The target was a DUF4250 domain-containing protein from Clostridium, or possibly one domain of it.

Target sequence: MIIDKDQIRNMNPYILLSLVNTKLRDEFENLKDFCKTYDLKEDEIITKMKTIDYKYDSEINQFTSI

Starting minibinder, 90 residues: SKEKRHIIKALEAIESPEDALIFITDIGRTAYENGKTGFFLGVLAEFLKKHPKIARMFVKVLDKYNRENPMPDYLKLAYAEVKKVYKEVQ

Structure prediction before any mutation:
Amino acid sequence: MIIDKDQIRNMNPYILLSLVNTKLRDEFENLKDFCKTYDLKEDEIITKMKTIDYKYDSEINQFTSI
Amino acid sequence: SKEKRHIIKALEAIESPEDALIFITDIGRTAYENGKTGFFLGVLAEFLKKHPKIARMFVKVLDKYNRENPMPDYLKLAYAEVKKVYKEVQ
Repeated sequence: MIIDKDQIRNMNPYILLSLVNTKLRDEFENLKDFCKTYDLKEDEIITKMKTIDYKYDSEINQFTSI
Repeated sequence: SKEKRHIIKALEAIESPEDALIFITDIGRTAYENGKTGFFLGVLAEFLKKHPKIARMFVKVLDKYNRENPMPDYLKLAYAEVKKVYKEVQ
């Protein structure tokens, strides 16, 4: 799947949650590296995940439910 | 349950076959790794019986995946369940 910045910004947050968690699990060591690759700000992703009650847990490199 | 509610919210968000694959590779694989495949497949089946359009998206993306790739076990299990449900809602 080819994903760009605009697709990520417009994605339903539940779908984005699954995409980001899959990428973090498989391809990226942390959220910073994911965001650099897709030219995104960490705060943007963190804020969007908060809208569905998910937060980034750096110890497991995943967004988890609050 | 909170787990069931989050699964349903993610399923309700699916608008394409690509979304369906994204969903399974995260939530389905996580359930498999945690020994919760039975719970996950039960929730999935219950939802898809009520949403045949989304069931069709799962069949479409998983048929394509099966043609192009070997399937890991968590996908084999989901694929079998989705095909069973889709047959029932025809």

The site was mostly helical. Target Tyr14, Ile15, Leu17 and Leu19 offered largely nonpolar surface, alongside polar Ser18, Asn21 and Thr22 and charged Arg25 and Asp26. Tyr54 on a strand and Met1, Asn12 and Ile66 in loops completed it. The starting binder met the two tyrosines with helix 1, and the stretch from target Ile15 to Asp26 with helix 2.

All structures and outcomes here were computed, and experiments might show otherwise. Each variant was made from and compared with the template, the best design up to that point.

## Variant 1: H6R and A78V

H6R with A78V ranked far worse. Binder His6, in helix 1, had rested against target Tyr54 and hydrogen-bonded to it, whereas binder Ala78, in helix 5, had no lasting contact. The variant could not be placed reliably on the target. Position 6 seemed the likelier cause, though valine might have disturbed the fold.

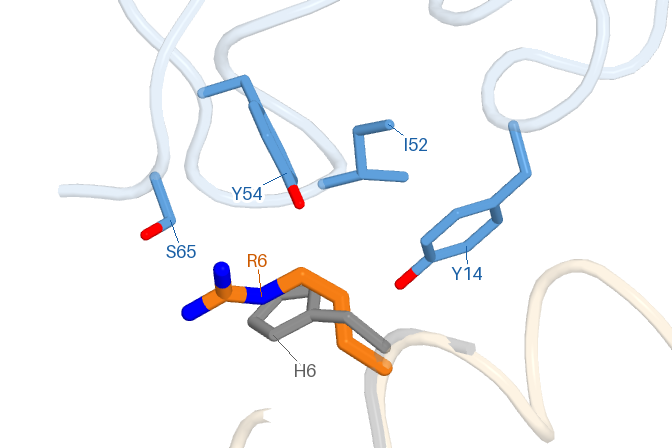
H6R overlaid on the template's pose near target Tyr14 and Tyr54, with the old side chain gray, the new one orange and target residues blue. Each close-up shows one of several predicted models, with close polar atoms joined by dashes; only those that persist from model to model count as bonds in the text.

## Variant 2: H6R and I22L

Pairing H6R with I22L gave a far poorer predicted binder. Binder Ile22, in helix 2, had lain against target Met1, Ile15, Ser18 and Leu19. Leucine kept its hydrophobic character but moved the branch point. With both helices changed and no dependable complex, the effects could not be separated.

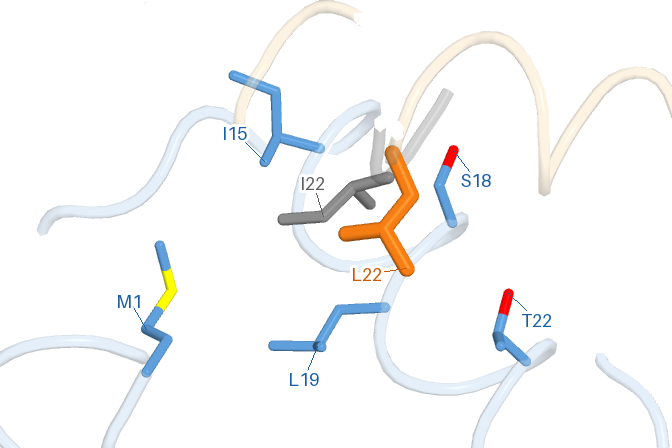
I22L among target Met1, Ile15, Ser18 and Leu19.

## Variant 3: H6S and A13R

Predicted binding was much weaker with H6S and A13R, both in helix 1. Serine lacked the ring that had met target Tyr54, and arginine put a long, charged chain where binder Ala13 had fitted against target Asn12 and Ile15. Lost packing and crowding were both plausible, but the binder's placement was uncertain.

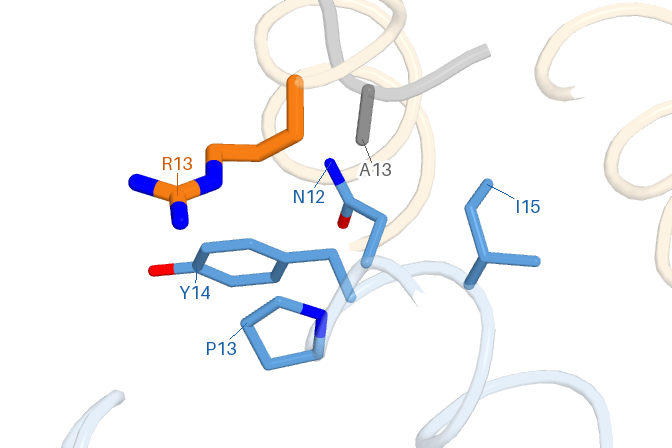
A13R beside target Asn12, Tyr14 and Ile15.

## Variant 4: H6R and A10R

H6R and A10R together were expected to hurt binding greatly. Binder Ala10 had sat against target Tyr14, one turn from binder His6. No trustworthy complex emerged, perhaps because two large, positive side chains kept helix 1 away from the target's tyrosines.

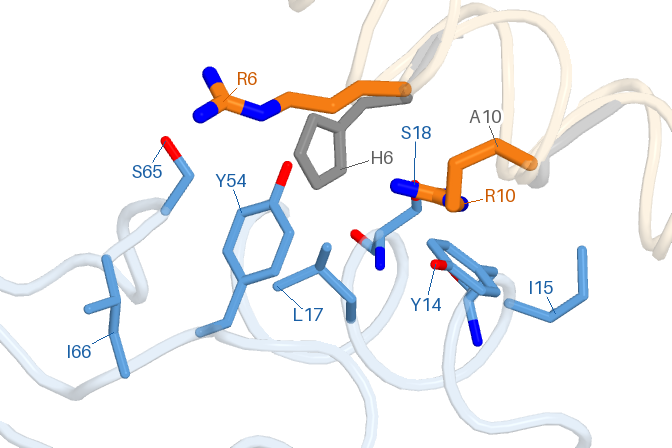
H6R and A10R overlaid on the template's pose near target Tyr14 and Tyr54.

## Variant 5: K9M and D19L

K9M with D19L ranked worse. Methionine in helix 1 kept the lysine's contact with target Tyr14, and leucine in helix 2 kept the aspartate's with target Ile15. Binder His6 gained contact with target Tyr14, while binder Ile22 lost target Ile15. Replacing both charges with hydrophobic groups brought no net benefit, for reasons the contacts left unclear.

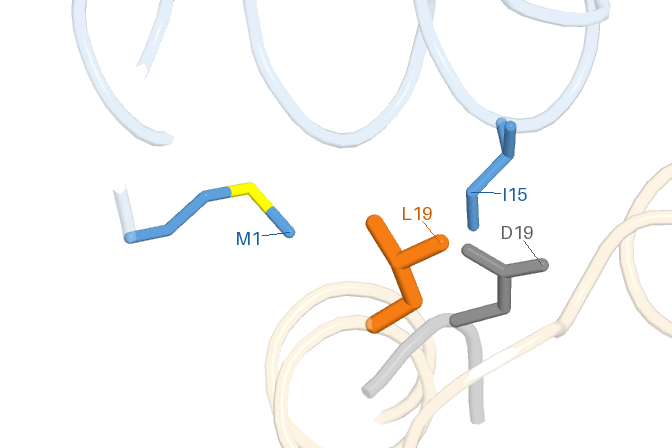
D19L beside target Met1 and Ile15.

## Variant 6: K9Y and R29Q

K9Y and R29Q sharply reduced predicted binding, leaving the binder's position unresolved. Binder Arg29, in helix 2, had formed a salt bridge with target Asp26 while touching the like-charged target Arg25. Neutral glutamine would relieve that repulsion but forfeit the bridge. Tyrosine may also have fitted target Tyr14 less well than the binder's flexible Lys9.

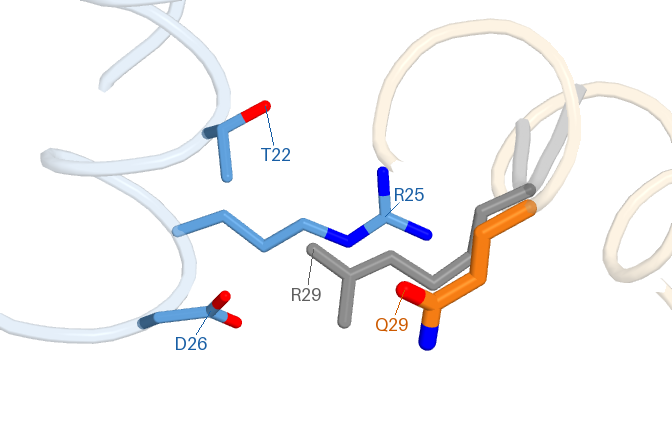
R29Q overlaid on the template's pose near target Arg25 and Asp26.

## Variant 7: K9A and D26T

The variant carrying K9A and D26T was a much poorer predicted binder. Binder Asp26, in helix 2, had touched and hydrogen-bonded to target Ser18. Uncharged, branched threonine may not have reproduced that bond, and alanine removed most of the side chain that had met target Tyr14. No reliable structure was available to check either idea.

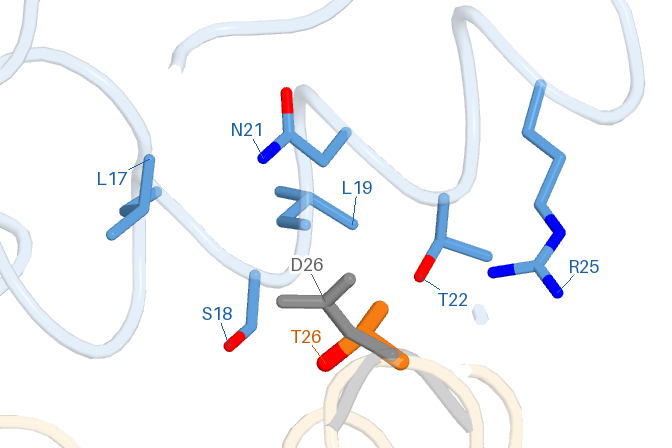
D26T overlaid on the template's pose near target Ser18, Asn21 and Arg25.

## Variant 8: D26Y and R29Y

With D26Y and R29Y, the design ranked far worse and had no clear docking position. Two bulky rings replaced the charged groups that had bonded to target Ser18 and Asp26. This polar stretch probably suited the original side chains better in both size and charge.

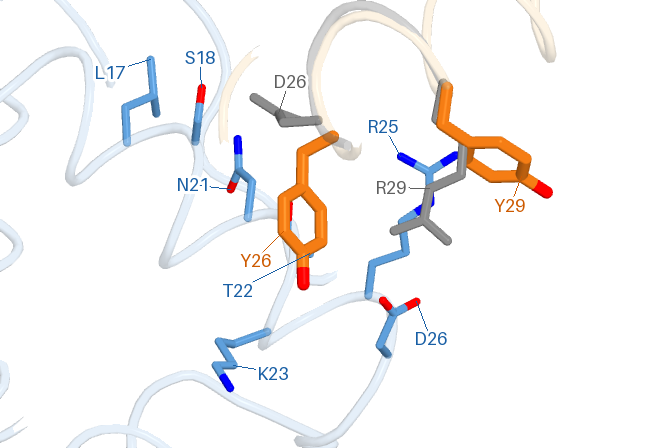
D26Y and R29Y overlaid on the template's pose near target Ser18, Arg25 and Asp26.

## Variant 9: I22K and E33D

I22K plus E33D made predicted binding far weaker. Lysine brought a charge to the nonpolar patch of target Met1, Ile15 and Leu19. Aspartate shortened binder Glu33, the helix 2 residue salt-bridged to target Arg25. Either could have explained why the complex became ill-defined.

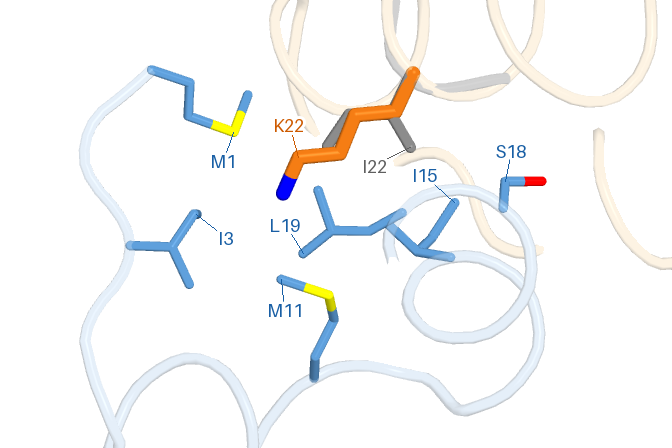
I22K overlaid on the template's pose near target Met1, Ile15 and Leu19.

## Variant 10: I22L and G28P

I22L with G28P ranked better and became the template. Of the isoleucine's contacts, binder Leu22 kept only target Leu19, and position 28 had no persistent contact before or after. Binder Thr25 gained a hydrogen bond to target Thr22, and binder His6 switched its hydrogen bond from target Tyr54 to Tyr14.

Proline tends to bend helices and may have reseated helix 2, but neither mutation was tested alone. Since leucine was tolerated here, H6R looked the likelier problem in variant 2.

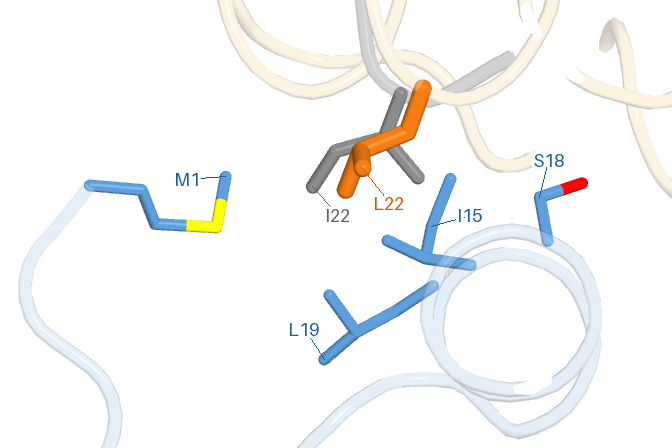
I22L beside target Met1, Ile15, Ser18 and Leu19.

## Variant 11: L22M and E33W

Predicted binding was greatly reduced by L22M and E33W, and the binding geometry became uncertain. Tryptophan could not replace the salt bridge from binder Glu33 to target Arg25. Methionine stayed hydrophobic but, being more flexible than leucine, may have sat less firmly on target Leu19.

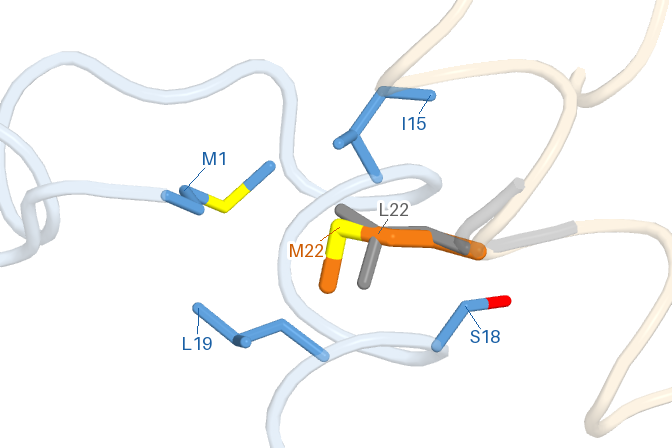
L22M overlaid on the template's pose near target Ile15 and Leu19.

## Variant 12: A10G and A13K

A10G and A13K produced a far poorer predicted binder with no settled placement. Glycine removed the methyl group facing target Tyr14 and may have loosened helix 1. Lysine, like arginine earlier, was possibly too large for the space by target Asn12 and Ile15.

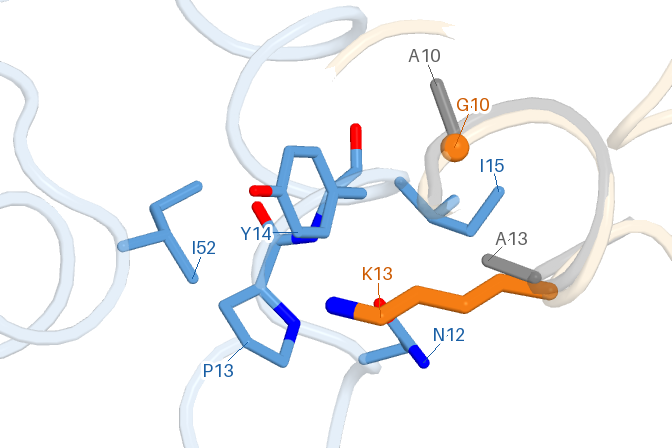
A10G and A13K overlaid on the template's pose near target Asn12, Tyr14 and Ile15.

## Variant 13: A13M and E18W

The combination of A13M and E18W ranked far worse, yielding no credible complex. Methionine was uncharged, so bulk alone may have been a problem beside target Asn12 and Ile15. Tryptophan could also have contributed by replacing binder Glu18, a helix 2 residue that had touched target Met1 in the starting design.

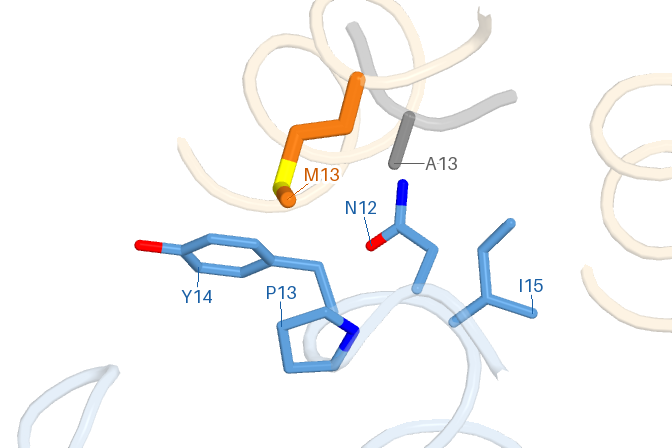
A13M beside target Asn12, Tyr14 and Ile15.

## Variant 14: D19W and E33Y

D19W with E33Y was expected to hurt binding severely. Binder Asp19 had lain against target Ile15, where tryptophan may not have fitted, and tyrosine removed the charge paired with target Arg25. The binder's position was too uncertain to assign new contacts.

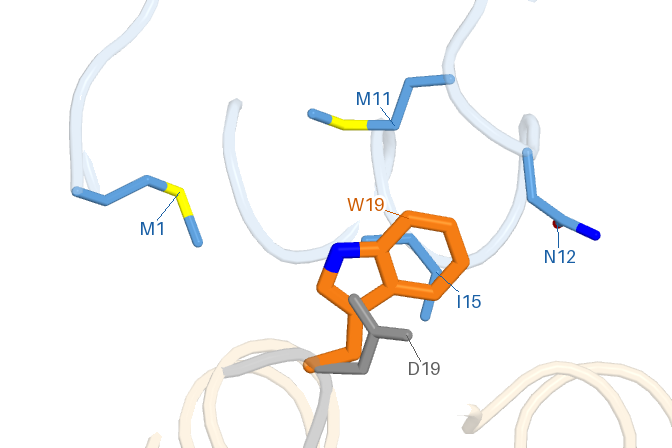
D19W overlaid on the template's pose near target Met1, Asn12 and Ile15.

## Variant 15: T25Q and I27E

T25Q and I27E, both in helix 2, improved predicted binding and were carried into the template. Binder Gln25 gave up the threonine's hydrogen bond to target Thr22 and only brushed target Thr22 and Arg25. Binder Glu27, like the isoleucine, grazed target Ser18. The hydrogen bond from binder His6 returned from target Tyr14 to Tyr54. These contacts did not clearly explain the gain or single out either mutation.

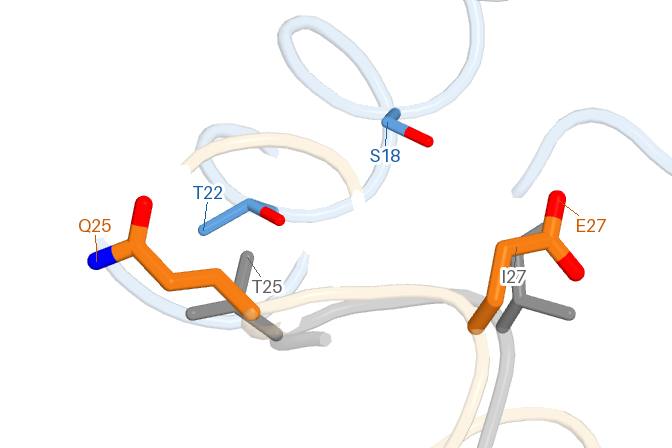
T25Q and I27E near target Ser18 and Thr22.

## Variant 16: A10T and A13G

Predicted binding was far weaker after A10T and A13G, and no dependable arrangement was found. Threonine added a branch against target Tyr14, while glycine removed the methyl against target Asn12 and Ile15. Both favor helices less than alanine does, so helix 1 may have lost stability as well as fit.

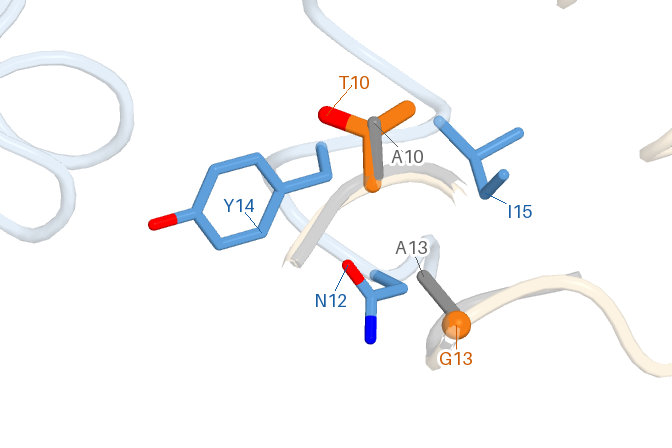
A10T and A13G overlaid on the template's pose near target Asn12, Tyr14 and Ile15.

## Variant 17: K2Q and E33D

K2Q with E33D gave a poorer predicted binder. Binder position 2, in helix 1, only skimmed target Ile66 before and after. At position 33, the salt bridge with target Arg25 dwindled to a marginal contact, suggesting that aspartate had the charge but lacked the reach. Binder His6 also lost contact with target Tyr14, while binder Leu22 gained target Ile15.

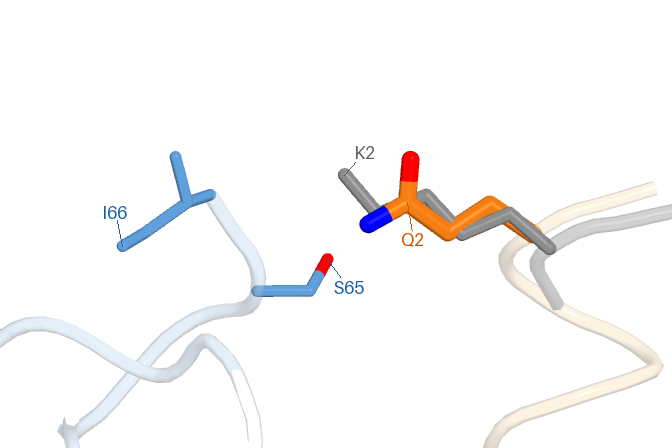
K2Q near target Ser65 and Ile66.

## Variant 18: H6R and E27D

H6R and E27D ranked far worse. Binder Arg6 kept the histidine's contacts with target Tyr14 and Tyr54, including the hydrogen bond, and binder Asp27 still grazed target Ser18, so these positions explained little directly. Elsewhere, binder Leu22 gained target Ile15, but binder Asp26 lost its hydrogen bond to target Ser18, which may have contributed.

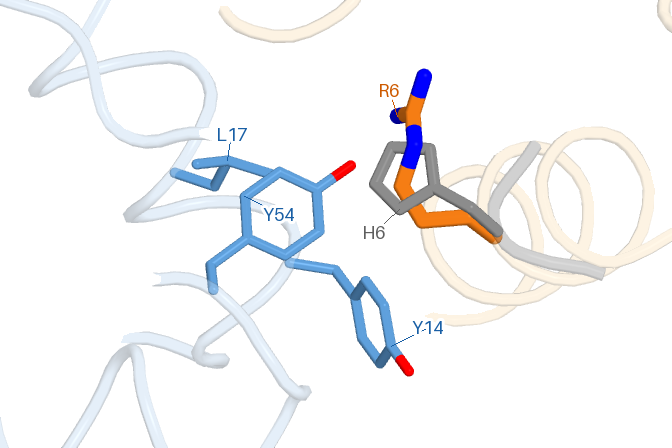
H6R beside target Tyr14, Leu17 and Tyr54.

## The final design

Variant 15 was the best overall. Carrying I22L, T25Q, I27E and G28P, it ranked far better than the start, and its interface was predicted with confidence.

Final sequence: SKEKRHIIKALEAIESPEDALLFIQDEPRTAYENGKTGFFLGVLAEFLKKHPKIARMFVKVLDKYNRENPMPDYLKLAYAEVKKVYKEVQ

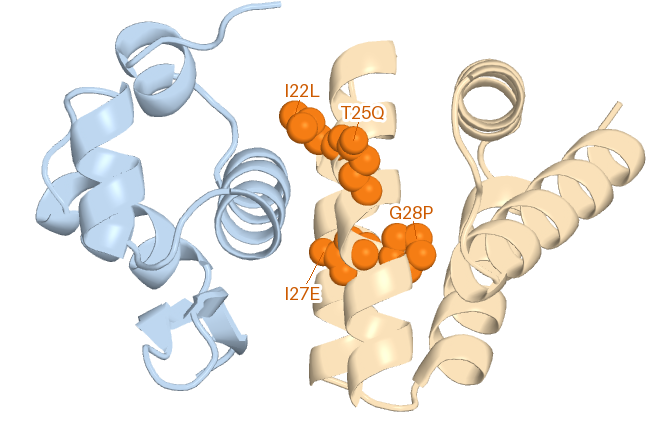
The whole final complex, with the target pale blue, the binder pale orange and side chains that differ from the start as orange spheres.

## What the target wanted

Mutations always came in pairs, so preferences at single positions were inferences. On binder helix 1, the predictions favored His6 against target Tyr14 and Tyr54, Lys9 along target Tyr14, and small, helix-forming alanines at 10 and 13 against target Tyr14, Asn12 and Ile15.

On binder helix 2, they favored Asp19 beside target Ile15 and an aliphatic side chain at 22 on target Leu19. Beyond these came a polar network: binder Asp26 bonded to target Ser18 and Arg25, binder Thr30 and Glu33 also engaged target Arg25, and binder Arg29 paired with target Asp26. The gains came from Leu22 with Pro28 and from Gln25 with Glu27, mostly positions with little direct contact.

The predictions argued against replacing binder His6, even with an arginine that kept its contacts, and against enlarging or shrinking the two alanines. They also disfavored a lysine at 22, large hydrophobic groups at 19, aromatic rings in the polar network and a shorter acid at 33.